Biochemist: The target is a CHRD domain-containing protein from Alphaproteobacteria.

Target sequence: MGLKSFAVVSALSMFAATGSQAATANFNTALKGSNEVPPNTTTGTGEVKAVLDTSQRVLTYTITYSGLTSPVVAAHFHGPAAPGVNAPPIITITDLKSPITGTAKLTAHQEEELQAGKWYFNIHTAQNKGGEIRGQLPKE

Starting minibinder: DDDDDDAALDAYASVDDMIDAVAISLAMPDIRRNPRYRRRYRRFYERLRREGKLTPEQIRKLERLLQ

Backbone model:
């Protein structure tokens, strides 16, 4: 009579904890002058395509831009901020030539902010040092 | 909150990247008017100074920014 069989069933719950489902989240947005704070009238545009690997907290991004009024002098992910609010830089882009590509490791708090839609990306130019084109990063 | 500040500091790729981010942030009037950010950046400075992770030039830059 096996009372021991029920203890083995309890141990089987252990193997369910070894599986981690890899998950990704996409953050795609357009960059426009109307999204800057304050808004501007540039006809320049850009695009962010970003993918978060939630198991490793790694953000992989590709950003393009064209038609800007002057040379690009800086570009960043910023947060936390709602649309219409400015926030500090979080991730600094070091190679500013389009297409911008890279990865960034996020903290748990940064991932929470990004997934809550509180991050934006913008590009700063010589004529628009506060930013020329901006896009909020809502989760797709 | 203060635990979030430590995590935010640890996420910078370098001290110089953090200093540049502080300078950019404090140049924005709406950020400068919010004392939460100046408090955060002073916590960054105090921790890195205590840990011996700042050069004299970096100390001068941060003290000027955070005055």
């Amino acid at each position: 009579m096996g009372l021991k069989s029920f203890a083995v069933v309890s141990a089987l719950s252990m193997f369910a904890a070894t599986g981690s489902q890899a998950a990704t989240a996409n953050f795609n947005t357009a960059l426009k002058g109307s999204n800057e704070v304050p808004p501007n009238t540039t006809t320049g545009t850009g695009e962010v395509k970003a993918v978060l690997d939630t198991s490793q907290r790694v953000l992989t991004y590709t950003i393009t831009y064209s038609g800007l009024t002057s040379p690009v002098v800086a570009a960043h992910f910023h947060g936390p901020a709602a649309p219409g609010v400015n926030a500090p830089p979080i991730i600094t882009i070091t190679d500013l030539k389009s297409p911008i590509t890279g990865t960034a490791k996020l903290t748990a708090h940064q991932e929470e902010e990004l997934q809550a839609g509180k991050w934006y990306f913008n590009i700063h130019t010589a004529q628009n040092k506060g930013g020329e084109i901006r896009g909020q990063l809502p989760k797709e | 909150d203060d635990d979030d500040d430590d995590a935010a500091l640890d996420a910078y790729a370098s001290v110089d990247d953090m200093i540049d981010a502080v300078a950019i942030s404090l140049a924005m009037p709406d950020i400068r008017r919010n004392p939460r950010y100046r408090r955060r950046y002073r916590r960054f400075y105090e921790r890195l100074r205590r840990e011996g992770k700042l050069t004299p030039e970096q100390i001068r830059k941060l003290e000027r920014l955070l005055q």

Structural biologist: The structures and binding effects here may be plausible, but all are computed, not measured.

Biochemist: What does the binder edit I24T do?

Structural biologist: It is predicted to be deleterious. In the binder's second helix, I24 rests against target P89, and with threonine there is no reliable pose. Losing nonpolar surface against the proline ring may be the cause. The starting design remains the running best.

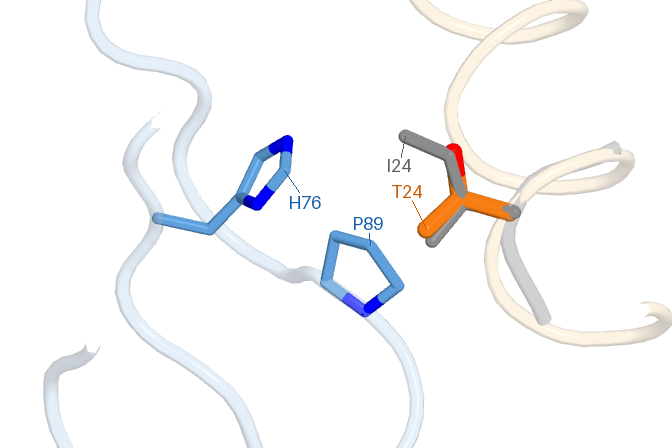
I24T overlaid on the earlier pose near target H76 and P89, with the old side chain gray, the new one orange and target residues blue. The close-ups each come from a single predicted structure, whose polar contacts are dashed; a bond that most other predictions lack is treated as absent in the text.

Biochemist: And R40M, in the fourth helix?

Structural biologist: That comes out ahead in the prediction and becomes the running best. Neither side chain makes steady contact with the target, so the effect is probably indirect. Elsewhere, binder D20 gains a hydrogen bond to target H76, while binder S25 stops packing against target P88.

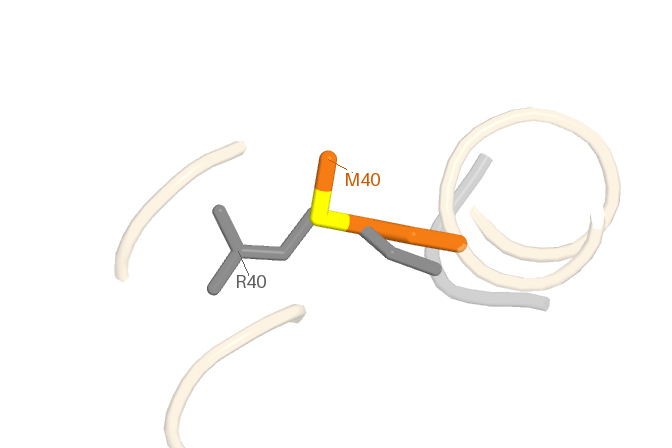
R40M, with no target residue close enough to be drawn.

Biochemist: With M40 carried forward, what about M18F+I31F+N34D?

Structural biologist: Predicted affinity is much lower, with no dependable pose. Only I31, in the third helix, had steady contacts, against target A87 and P88. A rigid aromatic ring may fit that loop badly, though either companion edit could be responsible.

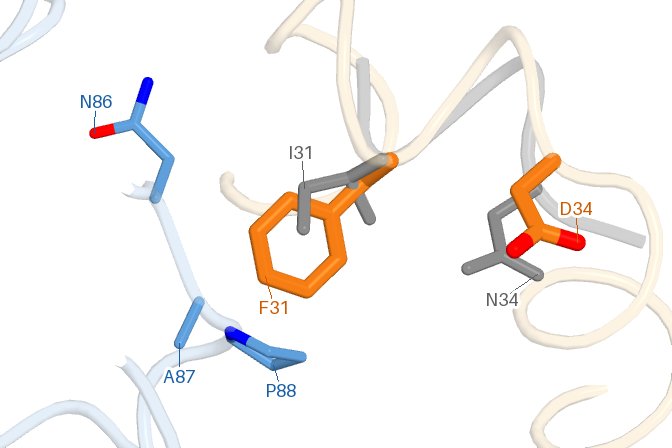
I31F and N34D overlaid on the earlier pose near target N86, A87 and P88.

Biochemist: How does A13Q+I24T+R36K fare?

Structural biologist: It is a far better predicted binder and the new running best. Binder I24 lay against target H76 and P89, and T24 keeps the P89 contact. Positions 13 and 36 have no steady contacts before or after. Binder D20 adds a hydrogen bond to target T92, while binder Y12 loses one to the backbone of target P89. Since I24T alone hurt the starting design, its effect may depend on context, or its companions may outweigh it.

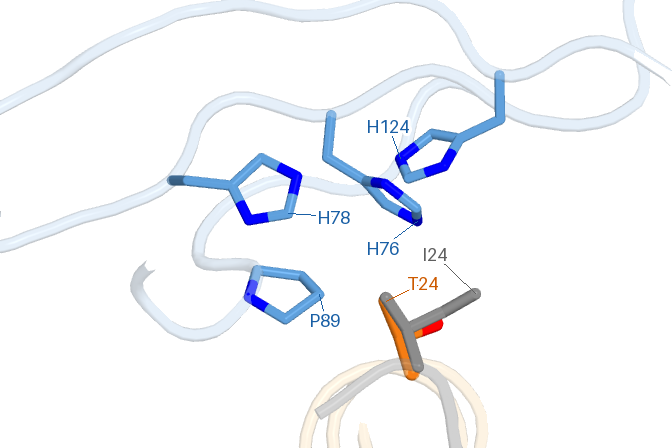
I24T beside target H76, H78, P89 and H124.

Biochemist: Building on that, what does V15I+I31L+E57A give?

Structural biologist: This is predicted to be beneficial, and all three edits join the running best. Binder I31 packed against target N86, A87 and P88, and leucine keeps the last two. Positions 15 and 57 make no steady contact either way. The contacts don't explain the gain, and no single edit can be credited.

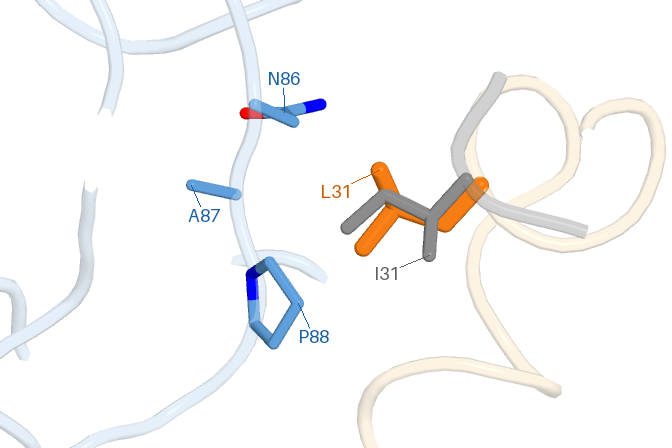
I31L beside target N86, A87 and P88.

Biochemist: What happens with Y12P+T24A+D30E?

Structural biologist: It falls far behind in the prediction and has no trustworthy pose. In the running best, binder T24 sits against target H76 and P89, D30 hydrogen-bonds to target N86, and Y12 only grazes target P89 and I90. Alanine offers less packing surface, glutamate may overshoot the asparagine, and proline constrains the binder's loop.

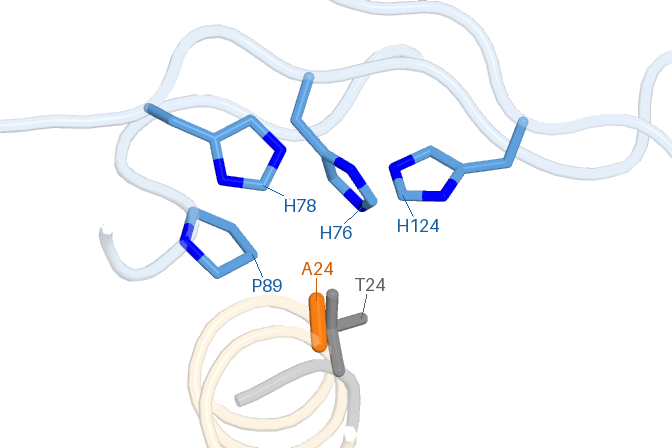
T24A overlaid on the earlier pose near target H76, H78, P89 and H124.

Biochemist: And D20E+Y41F+K61E?

Structural biologist: The trial is predicted to be strongly deleterious, leaving the pose uncertain. Binder D20 hydrogen-bonds to both H76 and T92 on the target's strands. Glutamate keeps the charge, but its extra carbon could spoil that geometry. Binder Y41 only brushes target P88 and K61 has no steady contact, so D20E is the likeliest suspect.

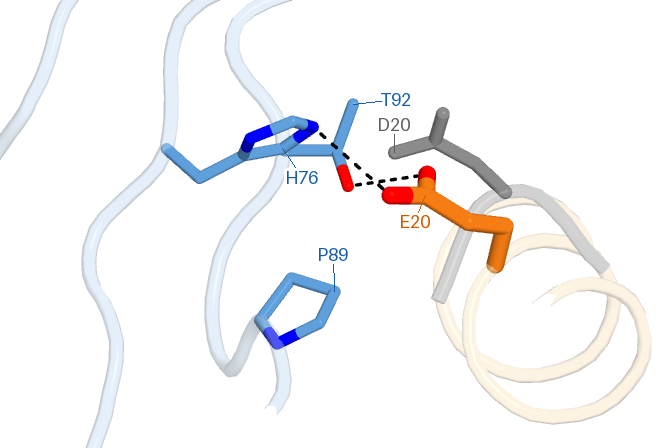
D20E beside target H76, P89 and T92.

Biochemist: What about Q13N+S25D+D30N?

Structural biologist: That is a much poorer predicted binder, with no settled pose. Binder Q13 skims target A104 and K105, and S25 skims target P88 and P89. S25D would put a charge beside nonpolar rings, while D30N removes the charge from target N86's hydrogen-bond partner. Either could be costly.

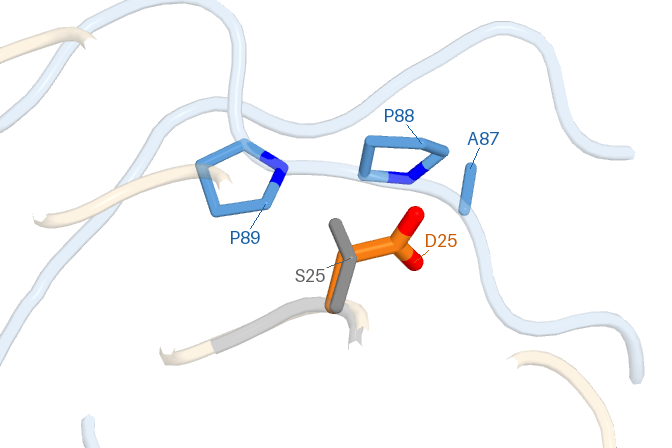
S25D overlaid on the earlier pose near target A87, P88 and P89.

Biochemist: How does A21W+T24F+Y37I do?

Structural biologist: Predicted affinity is far lower, and no convincing pose emerges. Binder A21 and T24 both lie against target P89, where two large aromatics would probably crowd each other and the target. Y37I also removes the ring that rests on target P88, and aromatic rings generally pair well with proline.

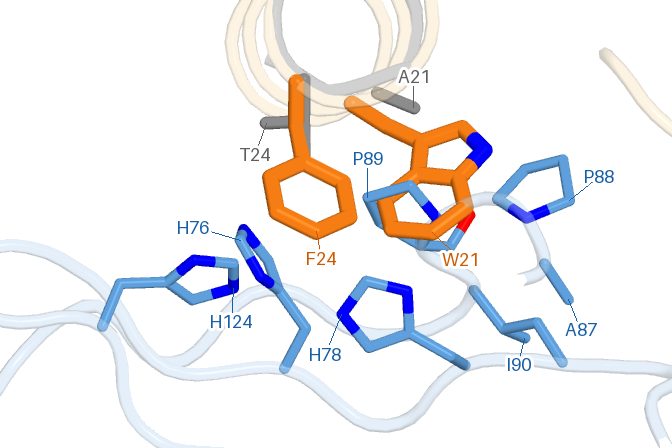
A21W and T24F overlaid on the earlier pose near target H76, P88 and P89.

Biochemist: And A11K+S25P+L31A?

Structural biologist: It comes out well behind in the prediction, without a reliable pose. Proline at 25 may distort the binder's second helix, and alanine at 31 would give up much of leucine's contact with target A87 and P88. Binder A11, in the first helix, only just reaches target T107 and Q110.

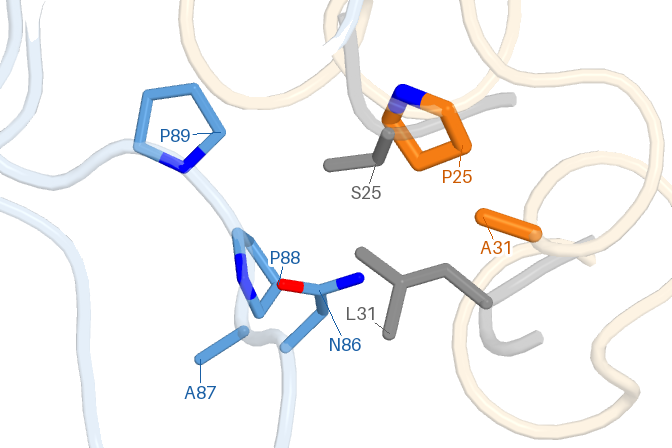
L31A and S25P overlaid on the earlier pose near target N86, A87, P88 and P89.

Biochemist: What does D4A+Q13A+T24V do?

Structural biologist: It is a poorer predicted binder. Valine resembles threonine in shape and keeps the contacts with target H76 and P89. Position 13 loses its faint touch on target A104 and K105, and position 4 has no steady contact either way. Threonine's hydroxyl might suit the histidine in this background, but the contacts don't settle the cause.

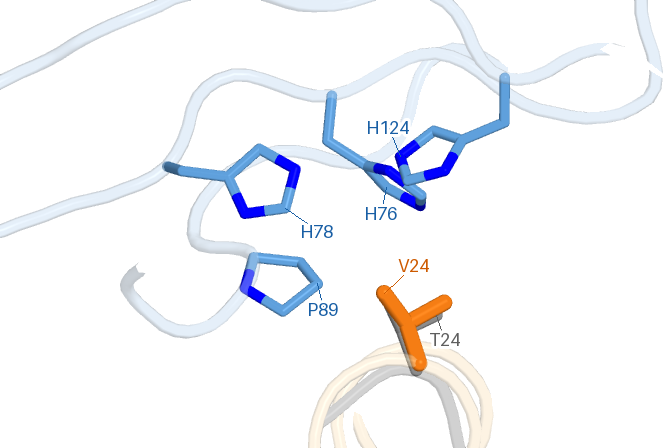
T24V beside target H76, H78, P89 and H124.

Biochemist: How about D20K+S25K+D30E?

Structural biologist: The combination is predicted to be highly deleterious and yields no credible pose. Lysine at 20 reverses the charge and cannot accept hydrogen bonds from target H76 or T92. Binder D30 is lengthened beside target N86, and a second lysine lands near target P88 and P89.

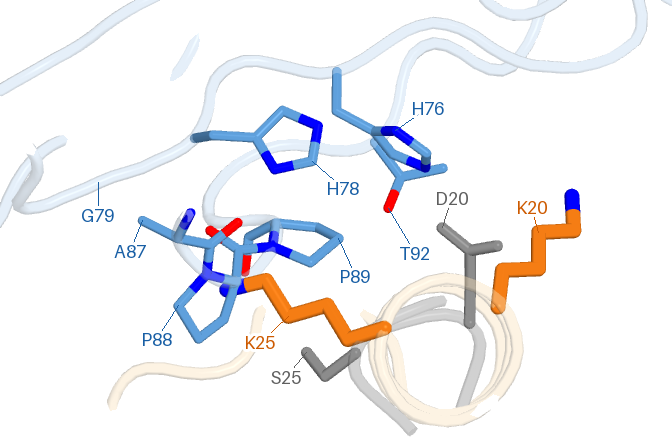
S25K and D20K overlaid on the earlier pose near target H76, P88, P89 and T92.

Biochemist: And D17P+D20A+S25N?

Structural biologist: Predicted affinity is much lower, with the pose in doubt. Binder D17 and D20 both pack against target T92, and alanine cannot make D20's side-chain hydrogen bonds. Proline may also disturb the helix, while asparagine adds bulk near the target's prolines.

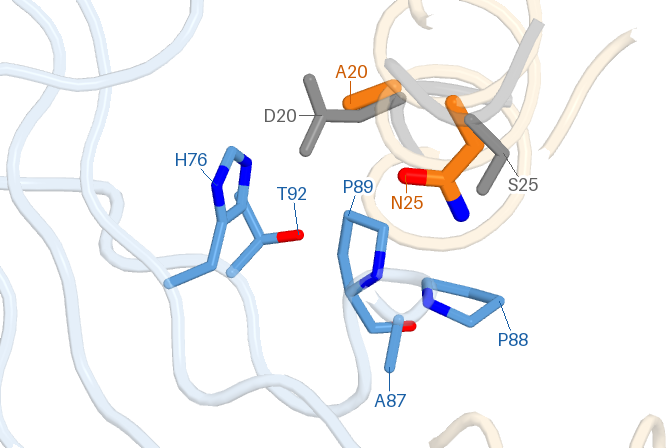
S25N and D20A overlaid on the earlier pose near target H76, P88, P89 and T92.

Biochemist: What comes of D20E+S25F+L31V?

Structural biologist: A far poorer predicted binder, lacking a dependable pose. Glutamate again alters the reach toward target H76 and T92, phenylalanine may crowd target P88 and P89, and valine may fall short of target A87 and P88. Their effects can't be separated.

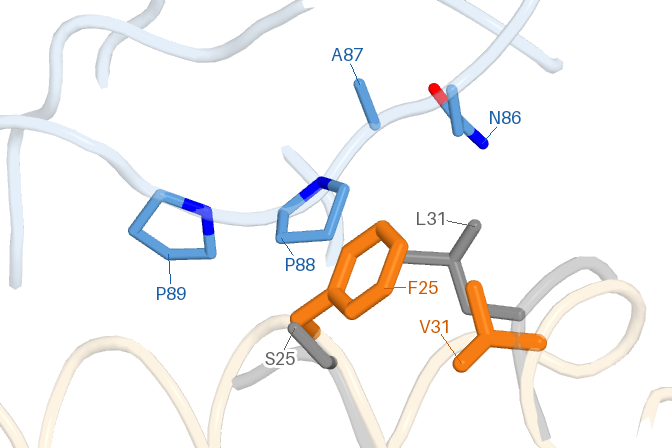
S25F and L31V overlaid on the earlier pose near target N86, A87, P88 and P89.

Biochemist: And T24I+L31M+Y37K?

Structural biologist: This lands far behind in the prediction, with no secure pose. Isoleucine at 24 packed against target H76 and P89 in an earlier running best, so suspicion falls more on the others. Flexible methionine and charged lysine may cover target P88 less well than leucine and tyrosine do.

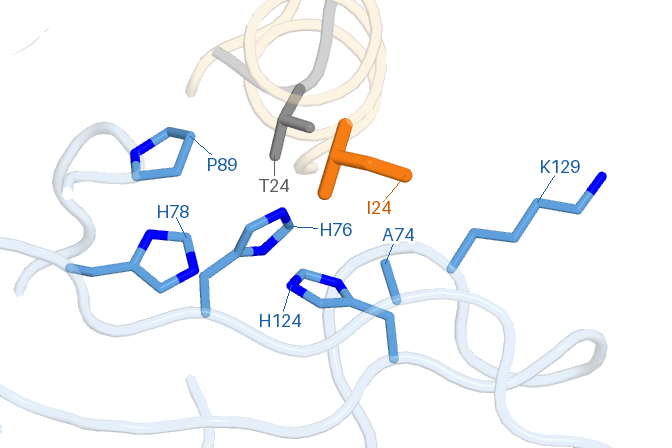
T24I beside target H76, H78, P89 and H124.

Biochemist: What about A11Q+A21I+S25F?

Structural biologist: It is predicted to be strongly deleterious, and the pose shifts. Binder Q11 grazes target T107 and Q110, as alanine did, and I21 still meets target P89. F25 loses serine's light contact with the prolines, while binder D20 gains packing against target H76. Added bulk at 21 and 25 may displace the helix.

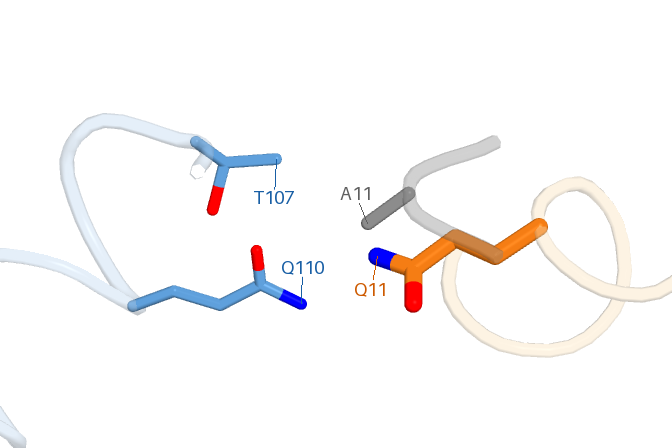
A11Q beside target T107 and Q110.

Biochemist: How does D17T+D20S+A21P fare?

Structural biologist: Predicted affinity is far lower, and the pose is unresolved. All three residues face the target from the second helix, 17 and 20 against target T92 and 21 against target P89. Serine is probably too short to bridge target H76 and T92, and proline could kink the helix.

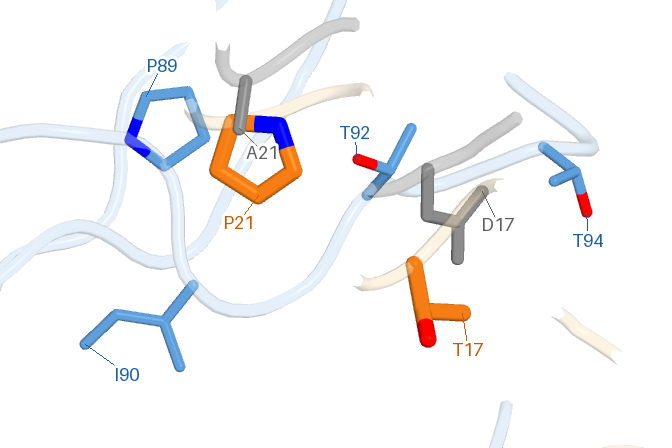
D17T and A21P overlaid on the earlier pose near target P89, I90 and T92.

Biochemist: And D17T+D30L+Y37A?

Structural biologist: It is a much poorer predicted binder, again with no reliable pose. Leucine's side chain cannot hydrogen-bond to target N86, alanine removes the ring against target P88, and threonine changes the residue against target T92. Any of these could contribute.

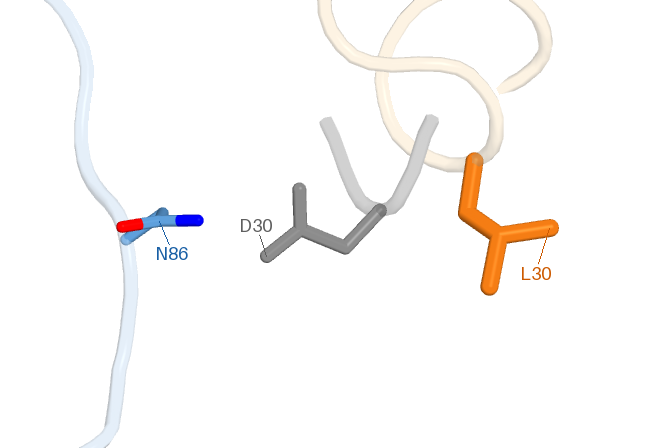
D30L overlaid on the earlier pose near target N86.

Biochemist: What does A21L do?

Structural biologist: It comes out far behind in the prediction. Leucine keeps alanine's contact with target P89 and adds target I90, and binder S25 now packs against target P88. But the pose shifts: binder D17 leaves target T92, and D20 loses both hydrogen bonds. This lone edit suggests that extra bulk at 21 pushes the helix off its polar contacts.

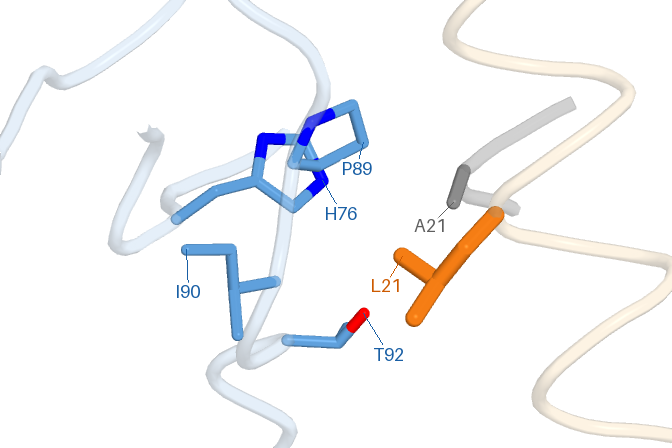
A21L beside target H76, P89, I90 and T92.

Biochemist: Which design is best overall?

Structural biologist: The one carrying A13Q+V15I+I24T+I31L+R36K+R40M+E57A. It is a far better predicted binder than the start, and its interface is modelled with confidence.

Final sequence: DDDDDDAALDAYQSIDDMIDAVATSLAMPDLRRNPKYRRMYRRFYERLRREGKLTPAQIRKLERLLQ

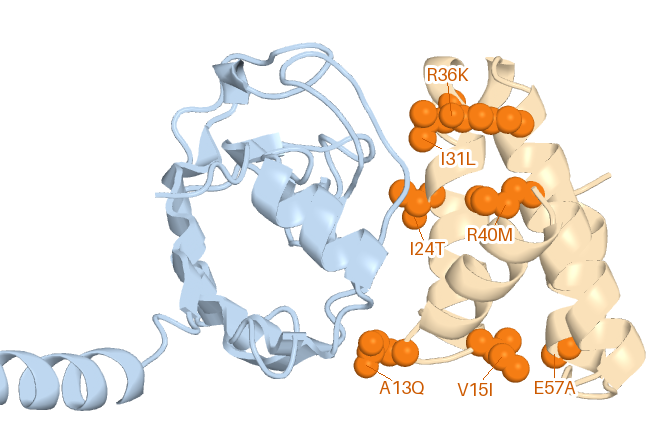
The final complex, with the target pale blue, the binder pale orange and side chains that differ from the start as orange spheres.

Biochemist: So what does this target want from a binder?

Structural biologist: The predictions favor close packing around the target's loop from N86 to P89, with an aspartate on either side. Binder D20 hydrogen-bonds to target H76 and T92, with D17 also against T92. Binder D30 hydrogen-bonds to target N86, against which M28 also packs. Every trial replacing D20 or D30, even with glutamate, is far behind in the prediction, though each includes other edits.

Between them, the favored side chains are a small alanine at 21 against target P89, threonine at 24 against target H76 and P89, aliphatic leucine at 31 against target A87 and P88, and tyrosine at 37 against target P88. The preference at 24 is the least certain, since threonine alone is predicted to hurt the starting design.

The clearest thing to avoid is bulk at 21. Combined edits also argue against replacing the small serine at 25, losing the ring at 37 or putting proline in the second helix. Positions off the interface can matter too, as R40M suggests, and an added contact is no predicted gain if it costs D20 its hydrogen bonds.